The target is a bacterial polymerase beta nucleotidyltransferase domain-containing protein.

Target sequence: MRRFGLEENDIQAICSVFARHPQVDQAILYGSRAKGDYKNGSDIDLTLLGSEDLTLKALYRIMDDIDDLLLPYTFDLSIFQHISDPDVIDHIRRVGVVFYEKGEVVPEPA

Starting antibody Fv, with its heavy (HC) and light (LC) chains each numbered sequentially: VH: QVQLQESGPELVKPGASVKISCKASGYDDKLAMMSWVKQSNGKSLEWIGIINPNDGKANYNQKFKGKATLTVDQASSTAYMQLNSLTSEDSAVYYCVRSNPFRPKNIYWGQGTTLTVSS VL: DIVLTQSPSSIYASLGERVTLTCKASQDLKGQLNWFQQKPGKSPKTLIYRASKLKDGVPSRFSGGGSGQDYSLTISSLEFEDIGIYYCLQLGVDFLTFGGGTRLEIK

Every structure and outcome here is a computed prediction, and none has been confirmed by experiment.

## Candidate 1: LC D94H

LC D94, in CDR-L3, has no consistent contact with the target in the starting design. The D94H variant is predicted to be a weaker binder, so the starting design remains the current lead. The variant cannot be placed reliably on the target, and the contacts do not explain why.

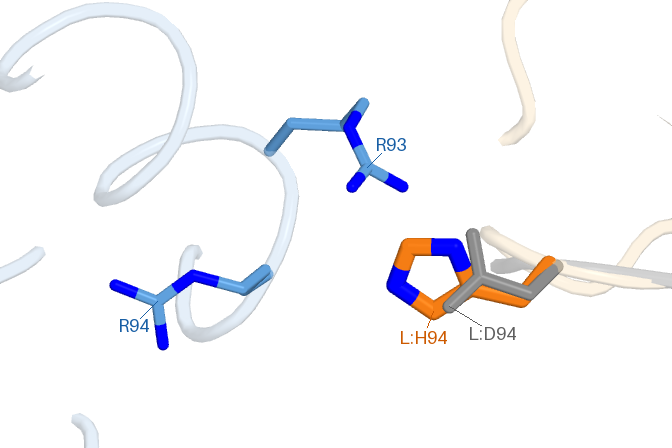
LC D94H laid onto the starting pose near target R93 and R94, with the old side chain gray, the new one orange and the target's residues blue. In every panel, a dashed line is a polar contact in that particular model; the text goes by what most predictions agree on, which may be fewer bonds.

## Candidate 2: HC L31I and LC D94E

HC L31, in CDR-H1, rests against the target's helical residues F80 and R93, while LC D94 has no regular partner. Under L31I and D94E, the interface is expected to weaken, and neither is kept. The binding position becomes uncertain. Both changes preserve chemistry but alter shape, so fit may matter, though either could be responsible.

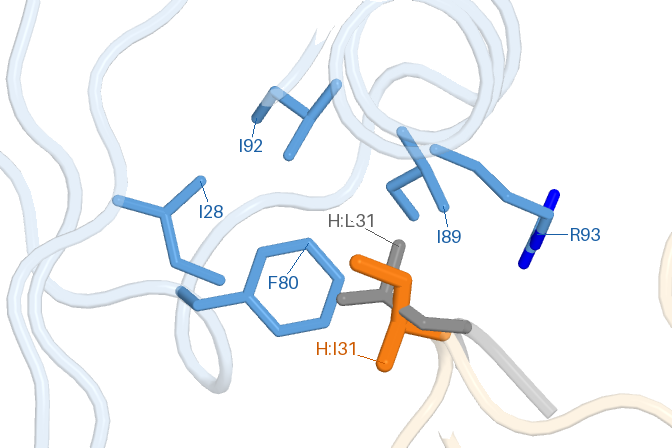
HC L31I with target I28, F80, I89, I92 and R93.

## Candidate 3: LC K53R

LC K53, in CDR-L2, lies against E104 in a target loop. The K53R variant is predicted to be better able to bind and becomes the current lead. Arginine forms a salt bridge with target E104 and touches V105, while LC R50 gives up its own bridge to E104. The broad, hydrogen-bonding tip of arginine probably suits this loop better than lysine does.

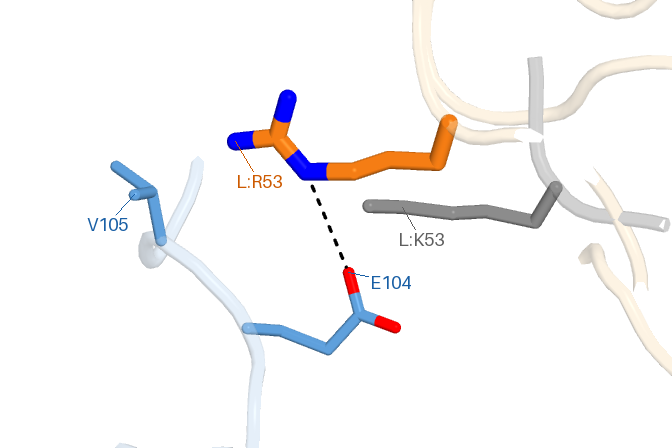
LC K53R with target E104 and V105.

## Candidate 4: LC R50I

LC R50, also in CDR-L2, forms a salt bridge with target E101 and leans against P107. The R50I variant is modelled as a much weaker binder than the current lead and is dropped. No dependable pose emerges. Isoleucine cannot pair with the glutamate and may be too short to compensate with other contacts.

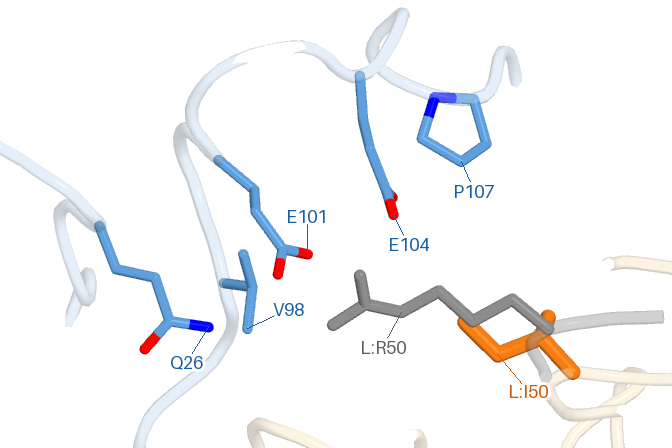
LC R50I with target V98, E101, E104 and P107.

## Candidate 5: HC M33W and HC F102R

HC M33, in CDR-H1, touches target R93. HC F102, in CDR-H3, nestles among target I28, R93, G96 and V98, and its backbone hydrogen-bonds to Q26. Under M33W and F102R, the predicted interface becomes far weaker, and the lead stands. The pose is unresolved. Arginine would bring charge into a largely nonpolar patch and tryptophan may crowd target R93, but the two effects cannot be separated.

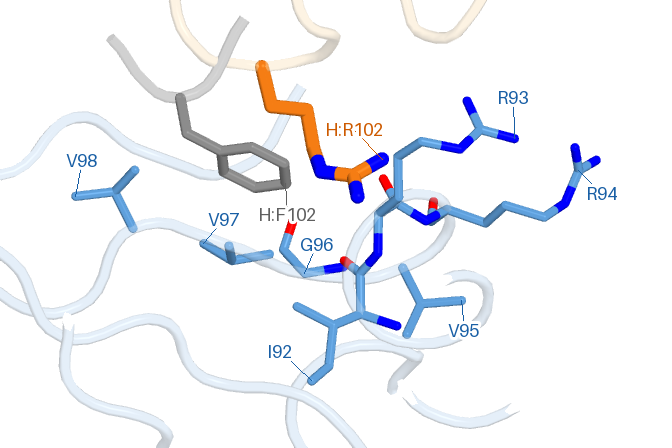
HC F102R laid onto the lead's pose, with target I92, R93, G96 and V98.

## Candidate 6: LC K30L and LC D94N

LC K30, in CDR-L1, only brushes target E108 and P109. In the current lead, LC D94 forms a salt bridge with target R93. Together, K30L and D94N are expected to leave the binder much less able to bind, so both are discarded. The model cannot settle on a placement. Losing the bridge is a plausible cause, though the leucine may contribute.

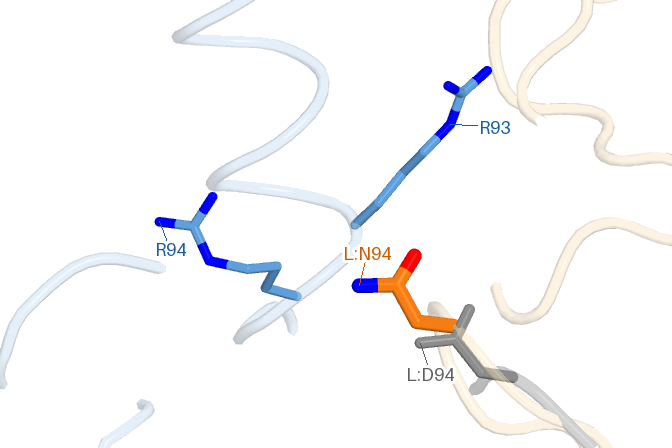
LC D94N with target R93 and R94.

## Candidate 7: HC K30H

HC K30, in CDR-H1, lies along target F80 and hydrogen-bonds to the backbone of Q81 and I83. The K30H variant is predicted to be a much weaker binder and is set aside. Its position on the target is unclear. A shorter, stiffer histidine probably cannot reach the backbone oxygens that lysine's flexible chain finds.

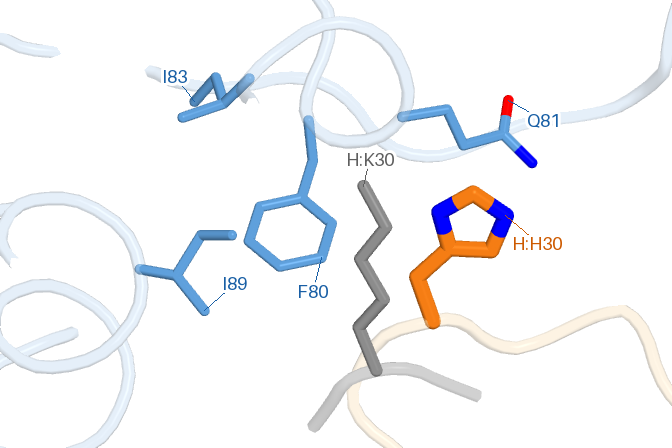
HC K30H with target F80, Q81, I83 and I89.

## Candidate 8: HC F102I

This change alters only HC F102, whose ring sits among target I28, R93, G96 and V98 while its backbone bonds to Q26. Under F102I, the computed interface becomes far weaker, and the lead is unchanged. No trustworthy pose results. Isoleucine is also hydrophobic, which suggests that this patch needs the size and flat face of the ring.

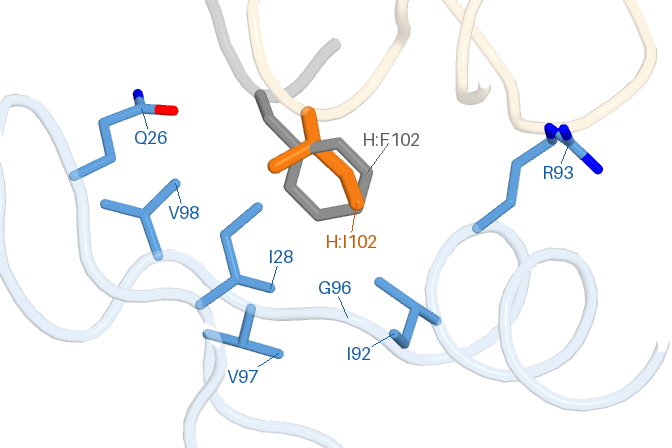
HC F102I with target Q26, I28, R93, G96 and V98.

## Candidate 9: LC K30H and LC R50Q

LC K30 grazes target E108 and P109, and LC R50 pairs with E101 and touches P107. The variant with K30H and R50Q is predicted to be far less able to bind and is not kept. It has no well-defined placement. Glutamine may give up arginine's charge and reach for too little in return, but its effect is not isolated.

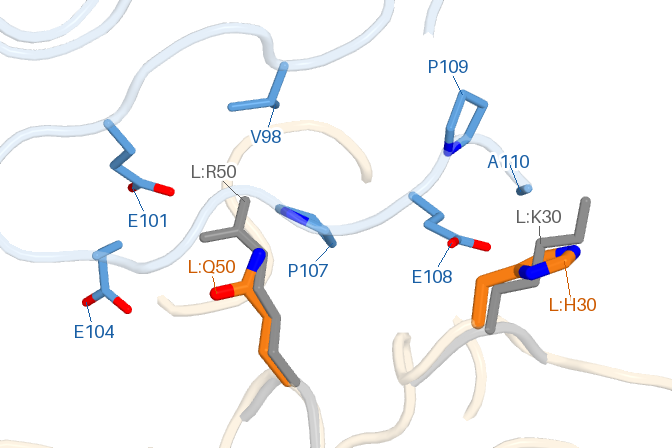
LC R50Q and LC K30H laid onto the lead's pose, with target E101, P107, E108 and P109.

## Candidate 10: HC D55S and LC V93P

HC D55, in CDR-H2, has no lasting target contact in the current lead. LC V93, in CDR-L3, sits against target R93. The variant with D55S and V93P is predicted to be a stronger binder and takes over as lead.

The serine finds no partner, and the proline only skims target R93 and R94, so contacts explain little. Proline may steady the loop, or serine may ease repulsion from target D90, which lies near HC D55 in the starting design. Neither change can be credited alone.

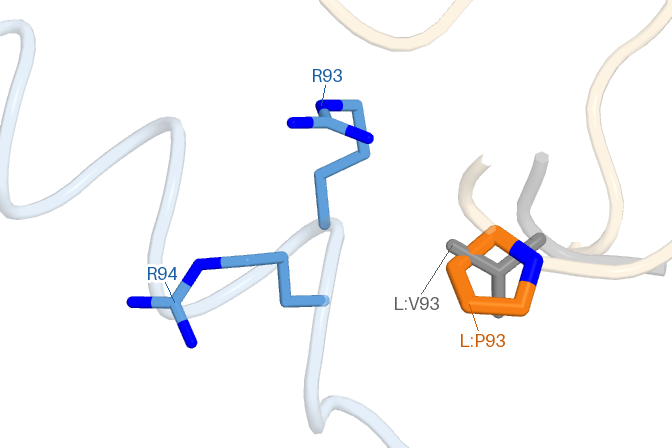
LC V93P with target R93 and R94.

## Candidate 11: HC P101V

HC P101 comes just before HC F102 in CDR-H3 and makes no consistent target contact. Under P101V, the interface is expected to become much stronger, making this the current lead. Valine touches target R93 only lightly, which hardly accounts for the gain. Releasing proline's backbone constraint may let the neighboring phenylalanine seat better.

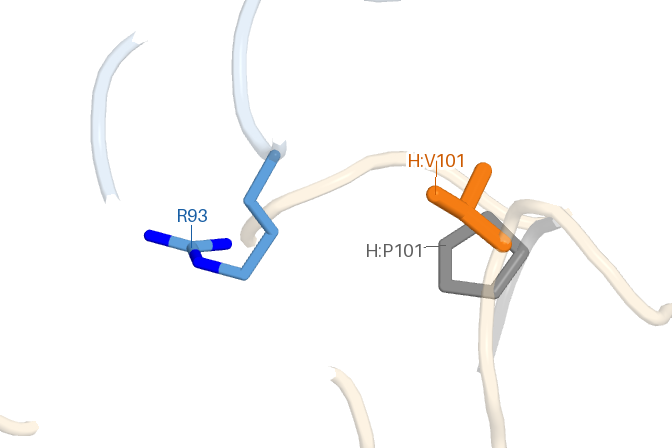
HC P101V with target R93.

## Candidate 12: LC R53I

LC R53 lies against target E104 and V105, with a salt bridge to the former and a hydrogen bond to the latter's backbone. The R53I variant is modelled as less able to bind, so arginine stays. Isoleucine retains only a faint contact with target E104. This site seems to need a side chain that can donate hydrogen bonds.

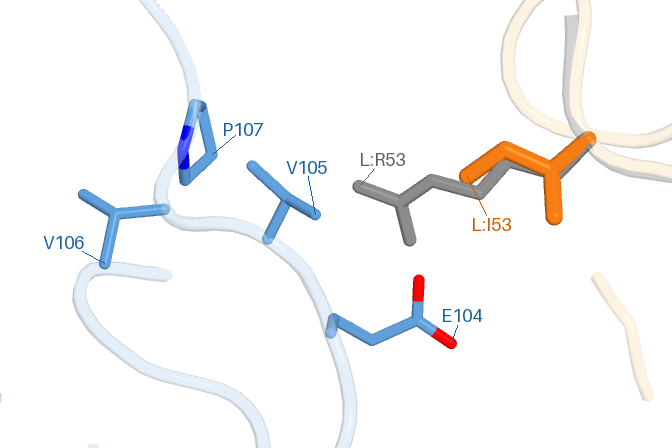
LC R53I with target E104, V105, V106 and P107.

## Candidate 13: LC R50Y and LC P93Y

LC R50 still engages target E101 and P107. LC P93 now rests against target R94, and its backbone hydrogen-bonds to target R93. The variant with R50Y and P93Y is predicted to be a far weaker binder and is dropped. Its pose is uncertain. One tyrosine removes a salt bridge and the other may reshape CDR-L3, so either could be the cause.

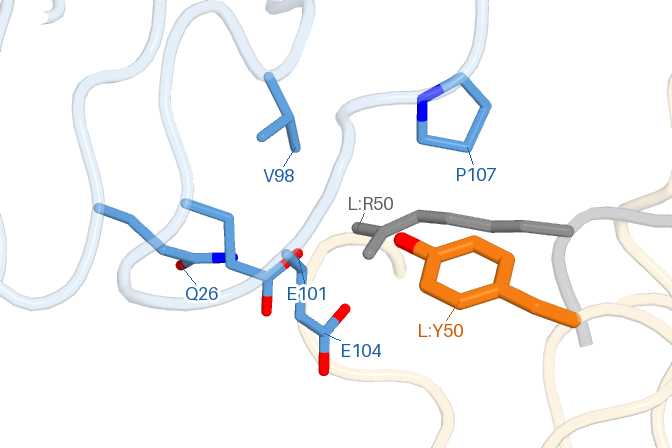
LC R50Y with target V98, E101, E104 and P107.

## Candidate 14: HC R103E and LC R50T

HC R103, in CDR-H3, lies against target Q26, while LC R50 holds E101 and P107. Under R103E and R50T, the modelled interface becomes much weaker, and the lead stands.

Neither new residue keeps a regular target contact. LC R53 picks up a salt bridge to target E101 but leaves V105, and LC Y49 loses its hydrogen bond to E104. Threonine may be too small, and glutamate may be unwelcome near an acidic stretch of the target, though their shares are unknown.

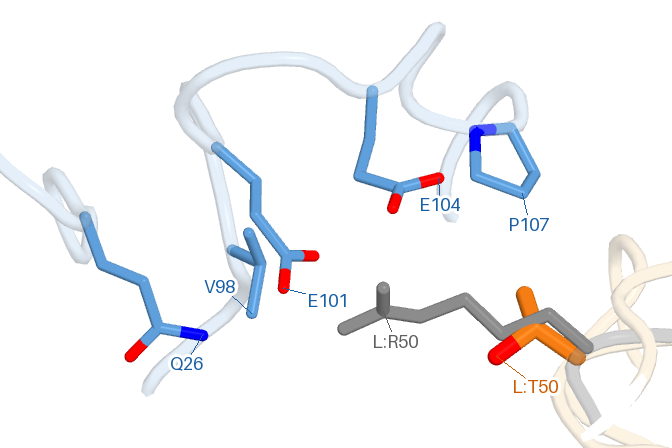
LC R50T with target Q26, V98, E101, E104 and P107.

## Candidate 15: LC R50W and LC R53H

Both arginines form salt bridges, LC R50 with target E101 and LC R53 with E104, and they also contact P107 and V105 respectively. Together, R50W and R53H are predicted to leave the binder better able to bind, and the pair joins the current lead.

Tryptophan spreads across target V98, E101 and P107. Histidine hydrogen-bonds to target E104 and the backbone of V105. Broad ring contact and well-placed hydrogen bonds can apparently stand in for these salt bridges, although neither change is tested alone.

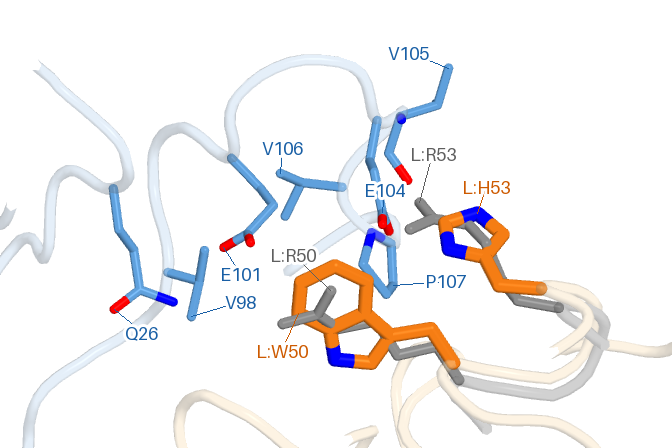
LC R50W and LC R53H with target V98, E101, E104, V105 and P107.

## Candidate 16: LC K30N

LC K30 now lies against P109 and A110 at the end of the target chain. The K30N variant is predicted to bind about as well as the current lead, which keeps its lysine. Asparagine retains the contact with target P109 but not A110, suggesting that the lysine's length and charge add little here.

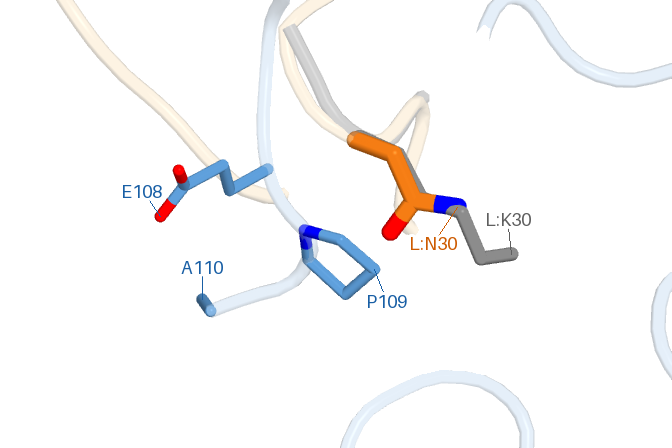
LC K30N with target E108, P109 and A110.

## Candidate 17: LC G31A

LC G31, in CDR-L1, is in slight contact with target P107. Under G31A, the interface is expected to stay about as strong, and glycine is retained. Alanine sits more firmly against the proline, but the added methyl group probably buries too little surface to matter.

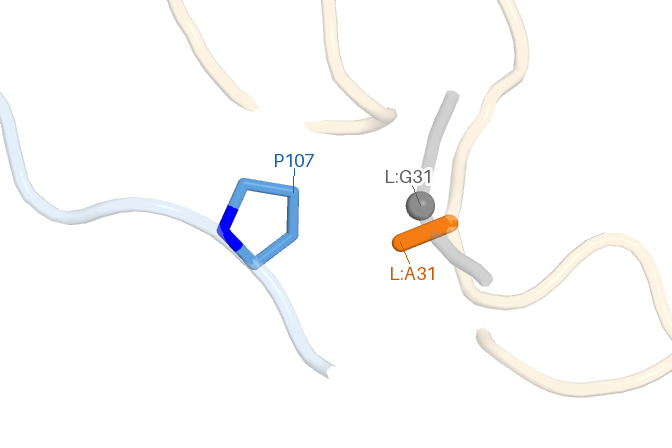
LC G31A with target P107.

## What this target wants

The best design is candidate 15, which differs from the start by HC D55S, HC P101V, LC R50W, LC K53H and LC V93P. Its modelled interface is confident, and it is predicted to bind far better than the starting design.

Final sequence: VH: QVQLQESGPELVKPGASVKISCKASGYDDKLAMMSWVKQSNGKSLEWIGIINPNSGKANYNQKFKGKATLTVDQASSTAYMQLNSLTSEDSAVYYCVRSNVFRPKNIYWGQGTTLTVSS VL: DIVLTQSPSSIYASLGERVTLTCKASQDLKGQLNWFQQKPGKSPKTLIYWASHLKDGVPSRFSGGGSGQDYSLTISSLEFEDIGIYYCLQLGPDFLTFGGGTRLEIK

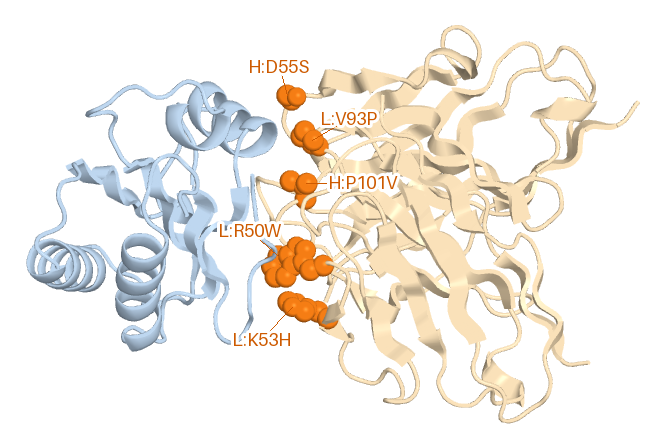
The final complex, with the target pale blue, the binder pale orange and side chains that differ from the start shown as orange spheres.

The predictions favor an aromatic anchor at HC F102, among target I28, I92, R93, G96 and V98, with valine in place of proline just before it. They also favor the long reach of HC K30, which lies along target F80 and bonds to the I83 backbone. Target R93 is a hub, flanked by HC L31 and M33, hydrogen-bonded to the backbone of LC P93 and paired with the acidic LC D94.

Across target V98, E101 and P107, the models prefer a large side chain at LC 50, either arginine or, alongside LC H53, tryptophan. LC 53 is best served by a hydrogen-bond donor for target E104 and the V105 backbone, with LC Y49 and HC K105 also engaging E104.

The predictions argue against isoleucine at HC 102, LC 50 or LC 53, and against histidine at HC 30. Every candidate that replaces LC D94 also fares worse, though some carry a second change. At the edge of the interface, LC K30N and LC G31A are tolerated but bring no predicted gain.